We start with a 69-residue minibinder that lays its first helix across strands and loops of the enamine deaminase RidA, a member of the YjgF/YER057c/UK114 family. The structures and outcomes we discuss are all computed predictions, plausible but untested by experiment.

Here is the target: MPTHPDAPARFRVYQGSTLLGWSALESADPPMGVAFGQFIVAPAYAGLQQQVRALAGASQSGLHLVVHHLDQPVPALGVSIQDYSAECGADAIEITVLGIAYPLYEQLFPQAVAAYQQAMG

And here is the starting binder: MKEKLTLKSFKYFFKKGGNRFKLEFQVLVDQYKKNGLTEKLKSKMKIFEENFKQFLKSAVEYFKALLKQ

This is the structural model for those sequences.
């Protein structure tokens, strides 16, 4: 059956097999291979939230976070969640994905790459 | 009214951006430790510097707008 409820955004964020949430990764830094955006929580995130907050501004490689696109992992040098929801409002959670290599970066974010190339003139 | 210019929204803007640049800087440091100061790394460091300057300008403009309301 192909019909399922639509996900809130096209990237899924996992710890192992546990779905933590979603993001559109709507902001980009193409030369750096970085994408980031609002993190939309799934129920299981609550169990990780305290650890994520304790690691604000630090490497989260020990959490083993992985981002998927169309059920395929996105290889990256790092995945980090910046959770400021305790002090900045319930929606104040951002995910950053660092070090996505080309050509995958352009395949995932063609409009962002095109916009950067136009700004370079 | 939707969330706009508040101290909380400025705080979030500044904290998330600052942390993102800190994480990017750590990646550059790790690449330096692994590969040394390659020309590719020098180029990324210059782009990082320019992006960070732009972030600081944006934060200042955000804060100025907050003060005007």
């Amino acid at each position: 059956m192909p019909t399922h409820p639509d996900a809130p955004a096209r990237f899924r964020v996992y710890q192992g097999s546990t779905l933590l949430g979603w993001s559109a990764l709507e902001s980009a830094d193409p030369p750096m291979g970085v994408a980031f955006g609002q993190f939309i929580v799934a129920p299981a995130y609550a169990g990780l939230q305290q650890q994520v907050r304790a690691l604000a501004g630090a490497s989260q490689s020990g959490l083993h976070l992985v981002v998927h696109h169309l059920d395929q992992p996105v290889p990256a040098l790092g995945v980090s969640i910046q959770d400021y929801s305790a002090e900045c409002g319930a929606d104040a959670i951002e995910i950053t994905v660092l070090g996505i290599a080309y050509p995958l970066y352009e395949q995932l974010f063609p409009q962002a790459v095109a916009a950067y190339q136009q700004a370079m003139g | 009214m939707k969330e706009k210019l508040t101290l909380k929204s400025f705080k979030y803007f500044f904290k998330k951006g600052g942390n993102r640049f800190k994480l990017e800087f750590q990646v550059l440091v790790d690449q330096y430790k692994k590969n040394g100061l390659t020309e590719k790394l020098k180029s990324k460091m210059k782009i990082f510097e320019e992006n960070f300057k732009q972030f600081l300008k944006s934060a200042v403009e955000y804060f100025k707008a907050l003060l005007k309301q």

At one end of that helix, the binder's Tyr12 and nearby lysines meet the target loop carrying Tyr84 and Cys88. Midway, its Lys16 and Arg20 form salt bridges with target Glu94. Further on, its Leu23 and Val27 cover target Leu98, while its second helix reaches target Asp29, Pro31 and Met32. Each mutant alters the best binder so far, the incumbent, and is compared with it.

First comes Lys16Met/Gln31Met. Lys16 pairs with target Glu94, and Gln31 grazes target Leu77. Predicted binding is far weaker. Met16 rests against target Gln82, Tyr84, Ile93 and Glu94, and new hydrogen bonds appear, but the salt bridge goes, as does binder Tyr12's bond to the backbone of target Ile93. The gains apparently do not repay the losses.

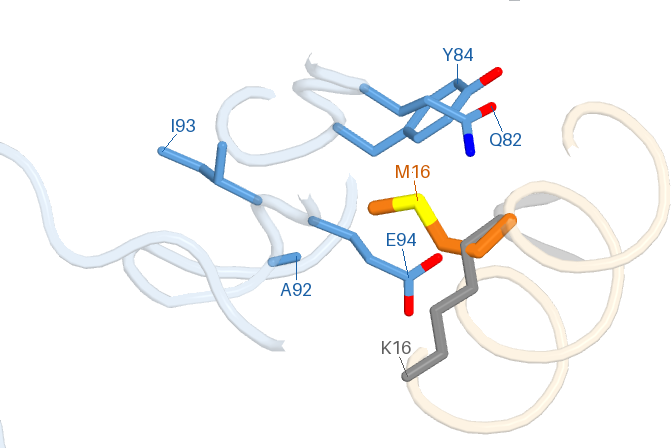
Lys16Met beside target Gln82, Tyr84 and Glu94, with the old side chain gray, the new one orange and target residues blue. Each close-up shows one of several predicted models, with close polar atoms joined by dashes; a bond that most other predictions lack is treated as absent in the text.

Next is Lys8Val/Lys15Tyr/Lys16Glu/Leu23Trp, whose original residues touch target Cys88, Tyr84, Glu94 and Leu98, respectively. This is a much poorer predicted binder. It cannot be placed reliably on the target, so we can only suspect that Glu16 repels target Glu94 or that the tryptophan is too bulky.

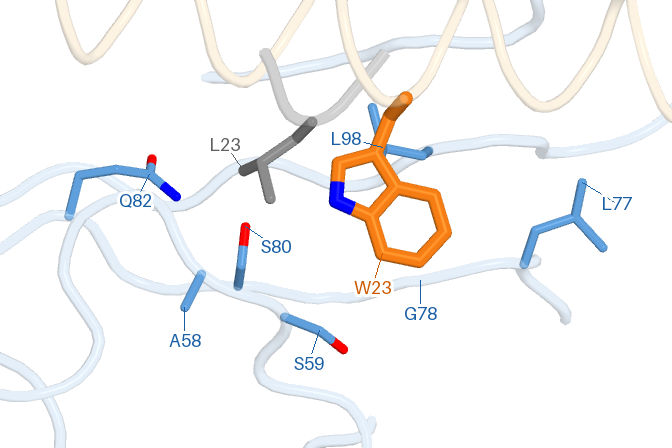
Leu23Trp near target Ala58, Leu77 and Leu98.

Lys16Arg/Lys44Trp replaces the lysine paired with target Glu94 and one that brushes target Pro31 and Met32. Predicted binding weakens sharply, and no dependable arrangement emerges. Arginine keeps the positive charge, so either its different shape or the large ring at position 44 may be responsible.

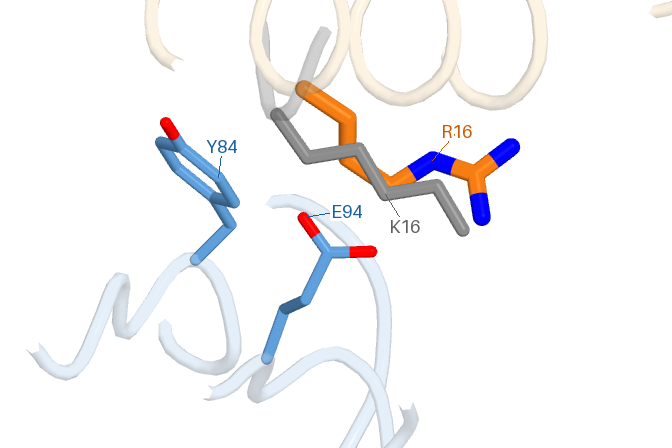
Lys16Arg with target Tyr84 and Glu94.

Now take Tyr12Ile/Lys15Phe/Leu28Ile/Lys44His. Tyr12 nestles among target Tyr84, Cys88 and Ala92, Lys15 leans on that same Tyr84, and Leu28 and, faintly, Lys44 touch target Met32. The result is a far poorer predicted binder with an uncertain position. Isoleucine may not fill the tyrosine's space, though any of these changes could contribute.

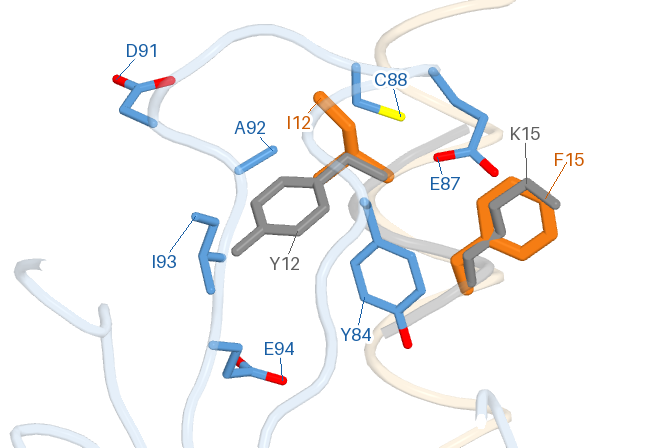
Tyr12Ile/Lys15Phe beside target Tyr84, Cys88 and Ala92.

Tyr12Met/Arg20Ile changes the same tyrosine along with Arg20, which lies over target Phe36 and Thr96 and pairs with Glu94. Predicted binding is much weaker. We have no trustworthy new contacts, but a short, uncharged isoleucine cannot form the salt bridge, and losing the aromatic ring may add to the cost.

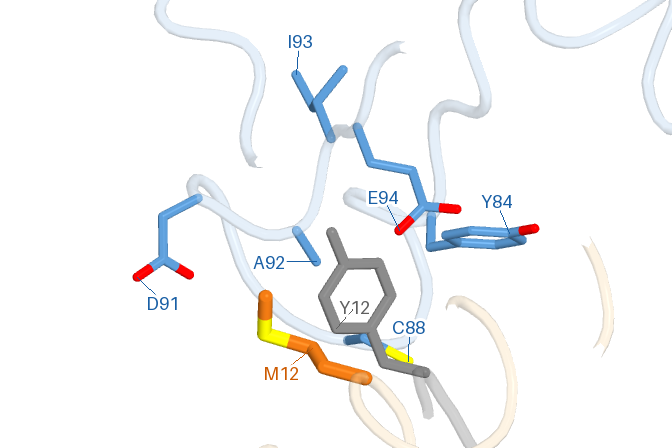
Tyr12Met among target Tyr84, Cys88, Ala92 and Ile93.

In Lys8Gln/Lys15His, the original lysines rest on target Cys88 and Tyr84. This mutant is a much poorer predicted binder, and its placement is unresolved. That target loop also carries Glu87 and Asp91, so positive charge nearby may help even without a direct salt bridge.

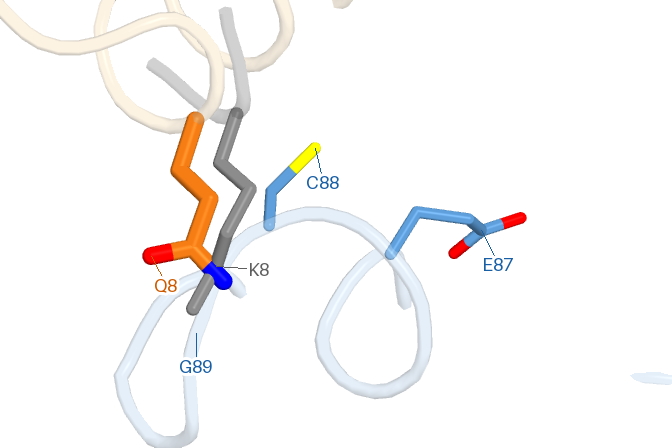
Lys8Gln next to target Glu87, Cys88 and Gly89.

Consider Glu3Met/Glu24Phe. Glu3 has no lasting contact, while Glu24 lies on target Val34 and Leu98, close to the like-charged Asp29. Predicted binding comes out far weaker, with no convincing fit to inspect. Removing a repulsion ought to help, so perhaps the rigid phenyl ring is too large here.

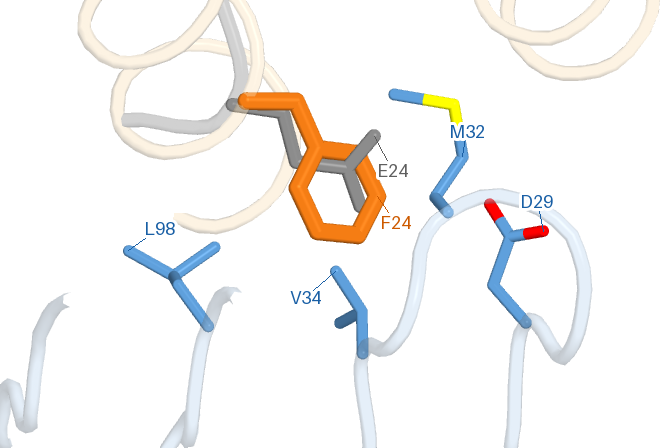
Glu24Phe laid onto the earlier design's pose, near target Asp29, Val34 and Leu98.

Lys16Arg/Lys44Tyr returns to the lysines that pair with target Glu94 and skim target Pro31 and Met32. We get a far poorer predicted binder that settles nowhere convincingly. Both Arg16 mutants also carry an aromatic residue at position 44, so the two effects remain entangled.

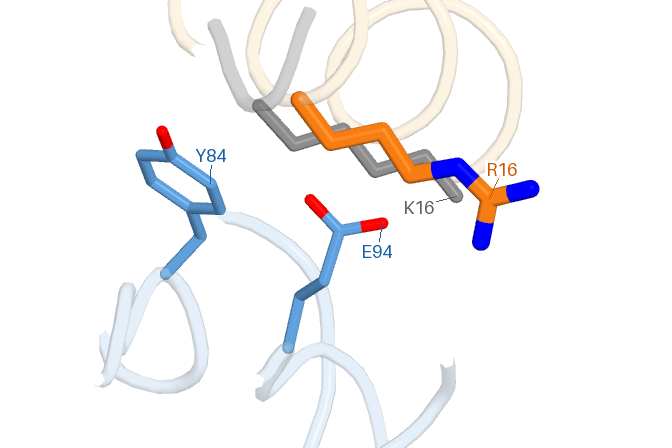
Lys16Arg alongside target Tyr84 and Glu94.

With Lys16Leu/Asn19Phe, we change a partner of target Glu94 and the asparagine that hydrogen-bonds to target Tyr84. Predicted binding is again much weaker. The geometry is unclear, but neither hydrophobic side chain can supply those polar interactions, which is a likely cause.

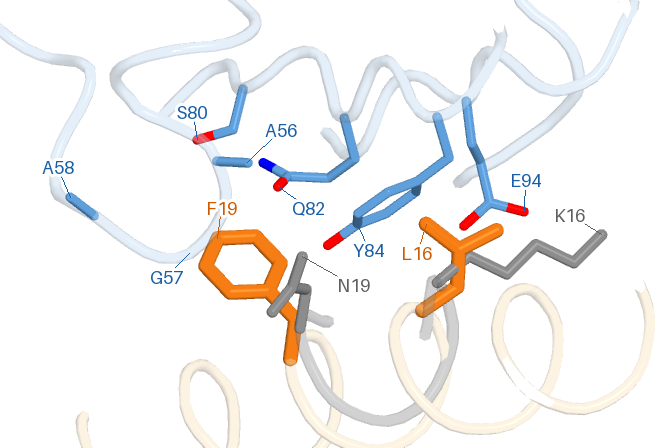
Lys16Leu/Asn19Phe near target Gly57, Gln82, Tyr84 and Glu94.

Next is Glu3Ser/Asn19Asp. Glu3 sits in a binder loop without a steady partner, and Asn19 bonds to target Tyr84. Predicted binding is far stronger, and this mutant becomes the incumbent. Asp19 keeps that bond, adds one to the backbone of target Gly57, and fits against Gly57, Gln82 and Tyr84. Binder Leu23 also gains contact with target Ala58. A carboxylate accepts hydrogen bonds well and may tie these two target loops to the helix. Since Ser3 makes no steady contact, Asp19 is the likelier contributor, though it is not tested alone.

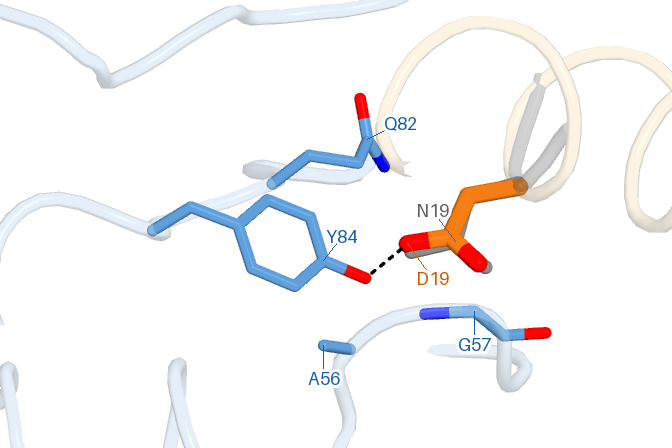
Asn19Asp among target Gly57, Gln82 and Tyr84.

On that background comes Phe21Leu/Glu24Thr/Lys40Asp/Gln54Glu. Of the original residues, only Glu24 steadily touches the target, at Val34 and Leu98 beside Asp29. This is a better predicted binder, and all four changes pass into the new incumbent. Thr24 only grazes target Met32, Val34 and Leu98, and the others have no lasting contacts. Relieving charge repulsion without adding bulk is a plausible explanation, but the credit may be shared.

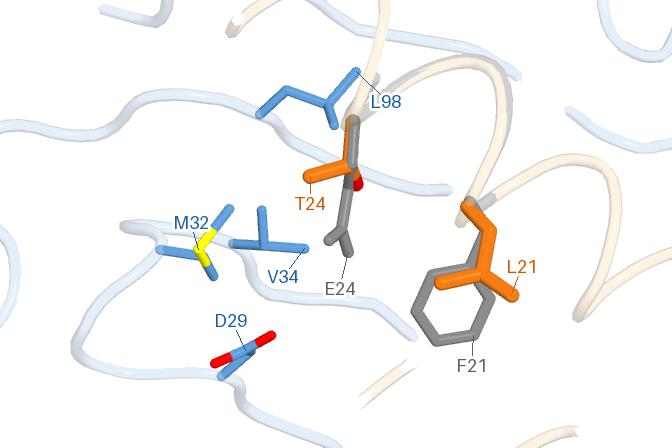
Phe21Leu/Glu24Thr with target Asp29, Met32, Val34 and Leu98.

Now take Tyr12Met/Asp19Gln. In the incumbent, Tyr12 bonds to the backbone of target Ile93 and Glu94, while Asp19 links target Gly57 and Tyr84. Predicted binding weakens greatly. Met12 touches target Tyr84, Glu87 and Cys88 without those backbone bonds, and Gln19 makes only glancing contacts. Binder Lys11, Arg20 and Lys22 lose some packing while other residues gain it, suggesting that the helix shifts once its hydrogen bonds go.

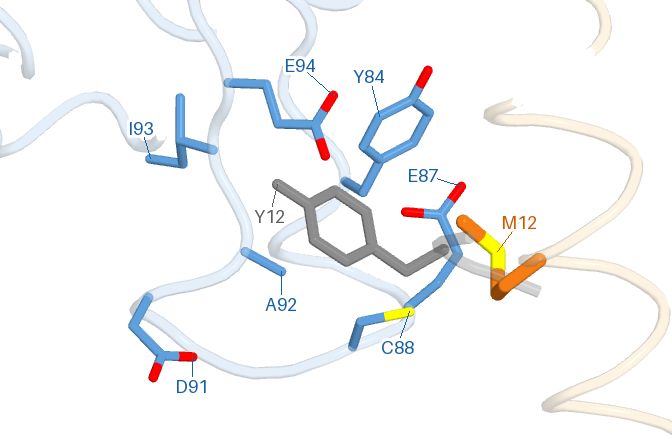
Tyr12Met beside target Tyr84, Glu87 and Cys88.

Lys16Glu/Asp19Asn/Arg20Glu/Leu28Phe alters both salt-bridge partners of target Glu94, the aspartate bonded to target Gly57, and the leucine on target Met32. It is a far poorer predicted binder, with no reliable docking. Two new negative charges facing Glu94 are the obvious suspects.

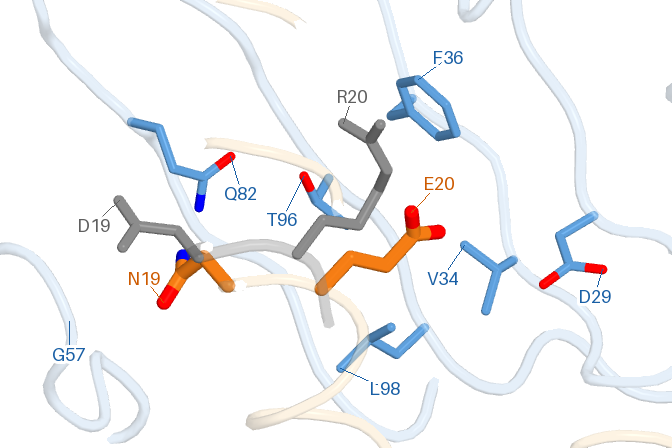
Asp19Asn/Arg20Glu near target Phe36, Gly57, Gln82 and Thr96.

In Asp19Asn/Thr24Gln, the outgoing aspartate bonds to target Gly57 and Tyr84, and the threonine sits lightly by target Val34. Predicted binding is much weaker. Asn19 bonds to target Gln82 instead, Gln24 bonds to target Asp29 and touches Met32, and binder Lys16 loses its salt bridge. The new bonds may draw the helix away from better ones. This fits a preference for aspartate at position 19, although Gln24 could share the blame.

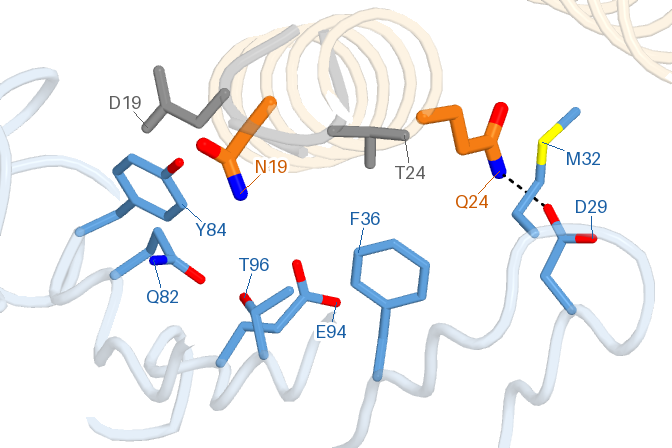
Asp19Asn/Thr24Gln with target Asp29, Met32, Gln82 and Tyr84.

Consider Lys15Arg/Val27Leu/Leu28Val/Asn51Gly. The first three residues rest on target Tyr84, Leu98 and Met32, respectively, and Asn51 bonds to target Asp29. The mutant is a much poorer predicted binder. Arg15 gains a salt bridge to target Glu87 and Val28 still reaches Met32, but Leu27 moves to target Leu77 and Gly51 loses contact. Even the unchanged binder Asp19 gives up its bond to target Gly57, so disturbance across the interface probably outweighs the new charge pair.

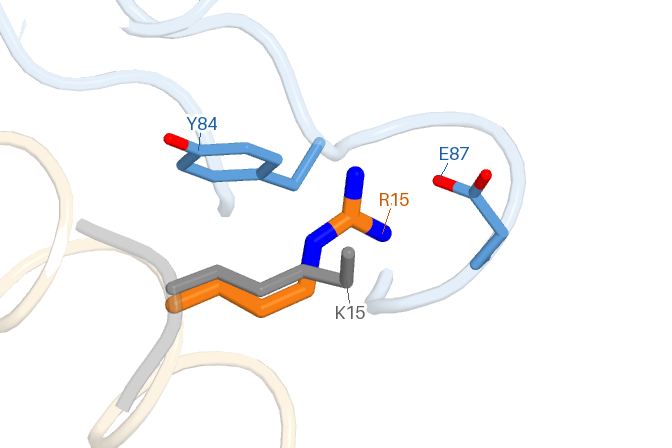
Lys15Arg beside target Tyr84 and Glu87.

Lys8His/Leu23Thr replaces a lysine on target Cys88 and a leucine spanning target Ala58 and Leu98. Predicted binding is far weaker, and the complex is too uncertain to read. A small, polar threonine may cover that hydrophobic patch poorly, and histidine gives up most of the lysine's charge.

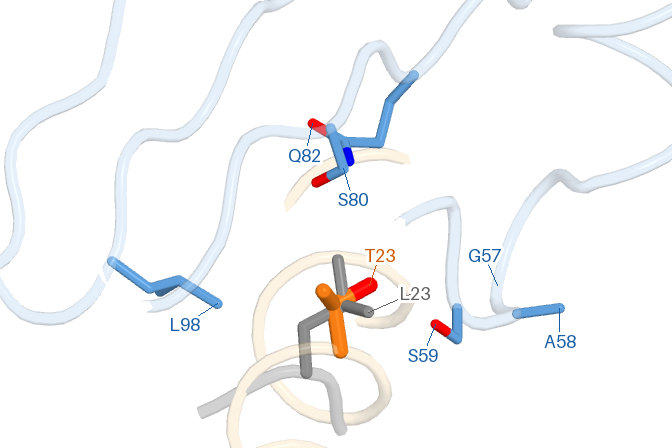
Leu23Thr near target Ala58, Gln82 and Leu98.

The best design overall, a far better predicted binder than the start, is therefore Glu3Ser/Asn19Asp/Phe21Leu/Glu24Thr/Lys40Asp/Gln54Glu, and its interface is modelled with confidence.

Here is its sequence: MKSKLTLKSFKYFFKKGGDRLKLTFQVLVDQYKKNGLTEDLKSKMKIFEENFKEFLKSAVEYFKALLKQ

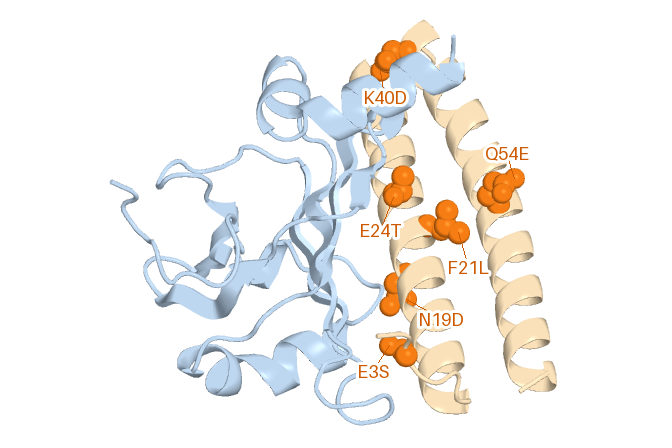
The whole final complex, with the target pale blue, the binder pale orange and side chains that differ from the start as orange spheres.

So what does RidA want from a binder? The changes always come in groups, so preferences at single positions are inferences. The predictions favor a polar core on the first helix: tyrosine at 12 to pack and bond to the target backbone, aspartate at 19 between target Gly57 and Tyr84, and lysine at 16 and arginine at 20 for target Glu94. Around that core, they favor keeping the binder's lysines at 8, 11 and 15 near the acidic loop, its aliphatic Leu23, Val27, Leu28 and Ile47 over target Leu98 and Met32, and its Asn51 beside target Asp29, with a small, neutral residue at 24. They disfavor acids facing target Glu94, hydrophobic replacements in the polar core, bulky rings at 23, 24 or 44, and new contacts bought at the expense of the central hydrogen bonds and salt bridges.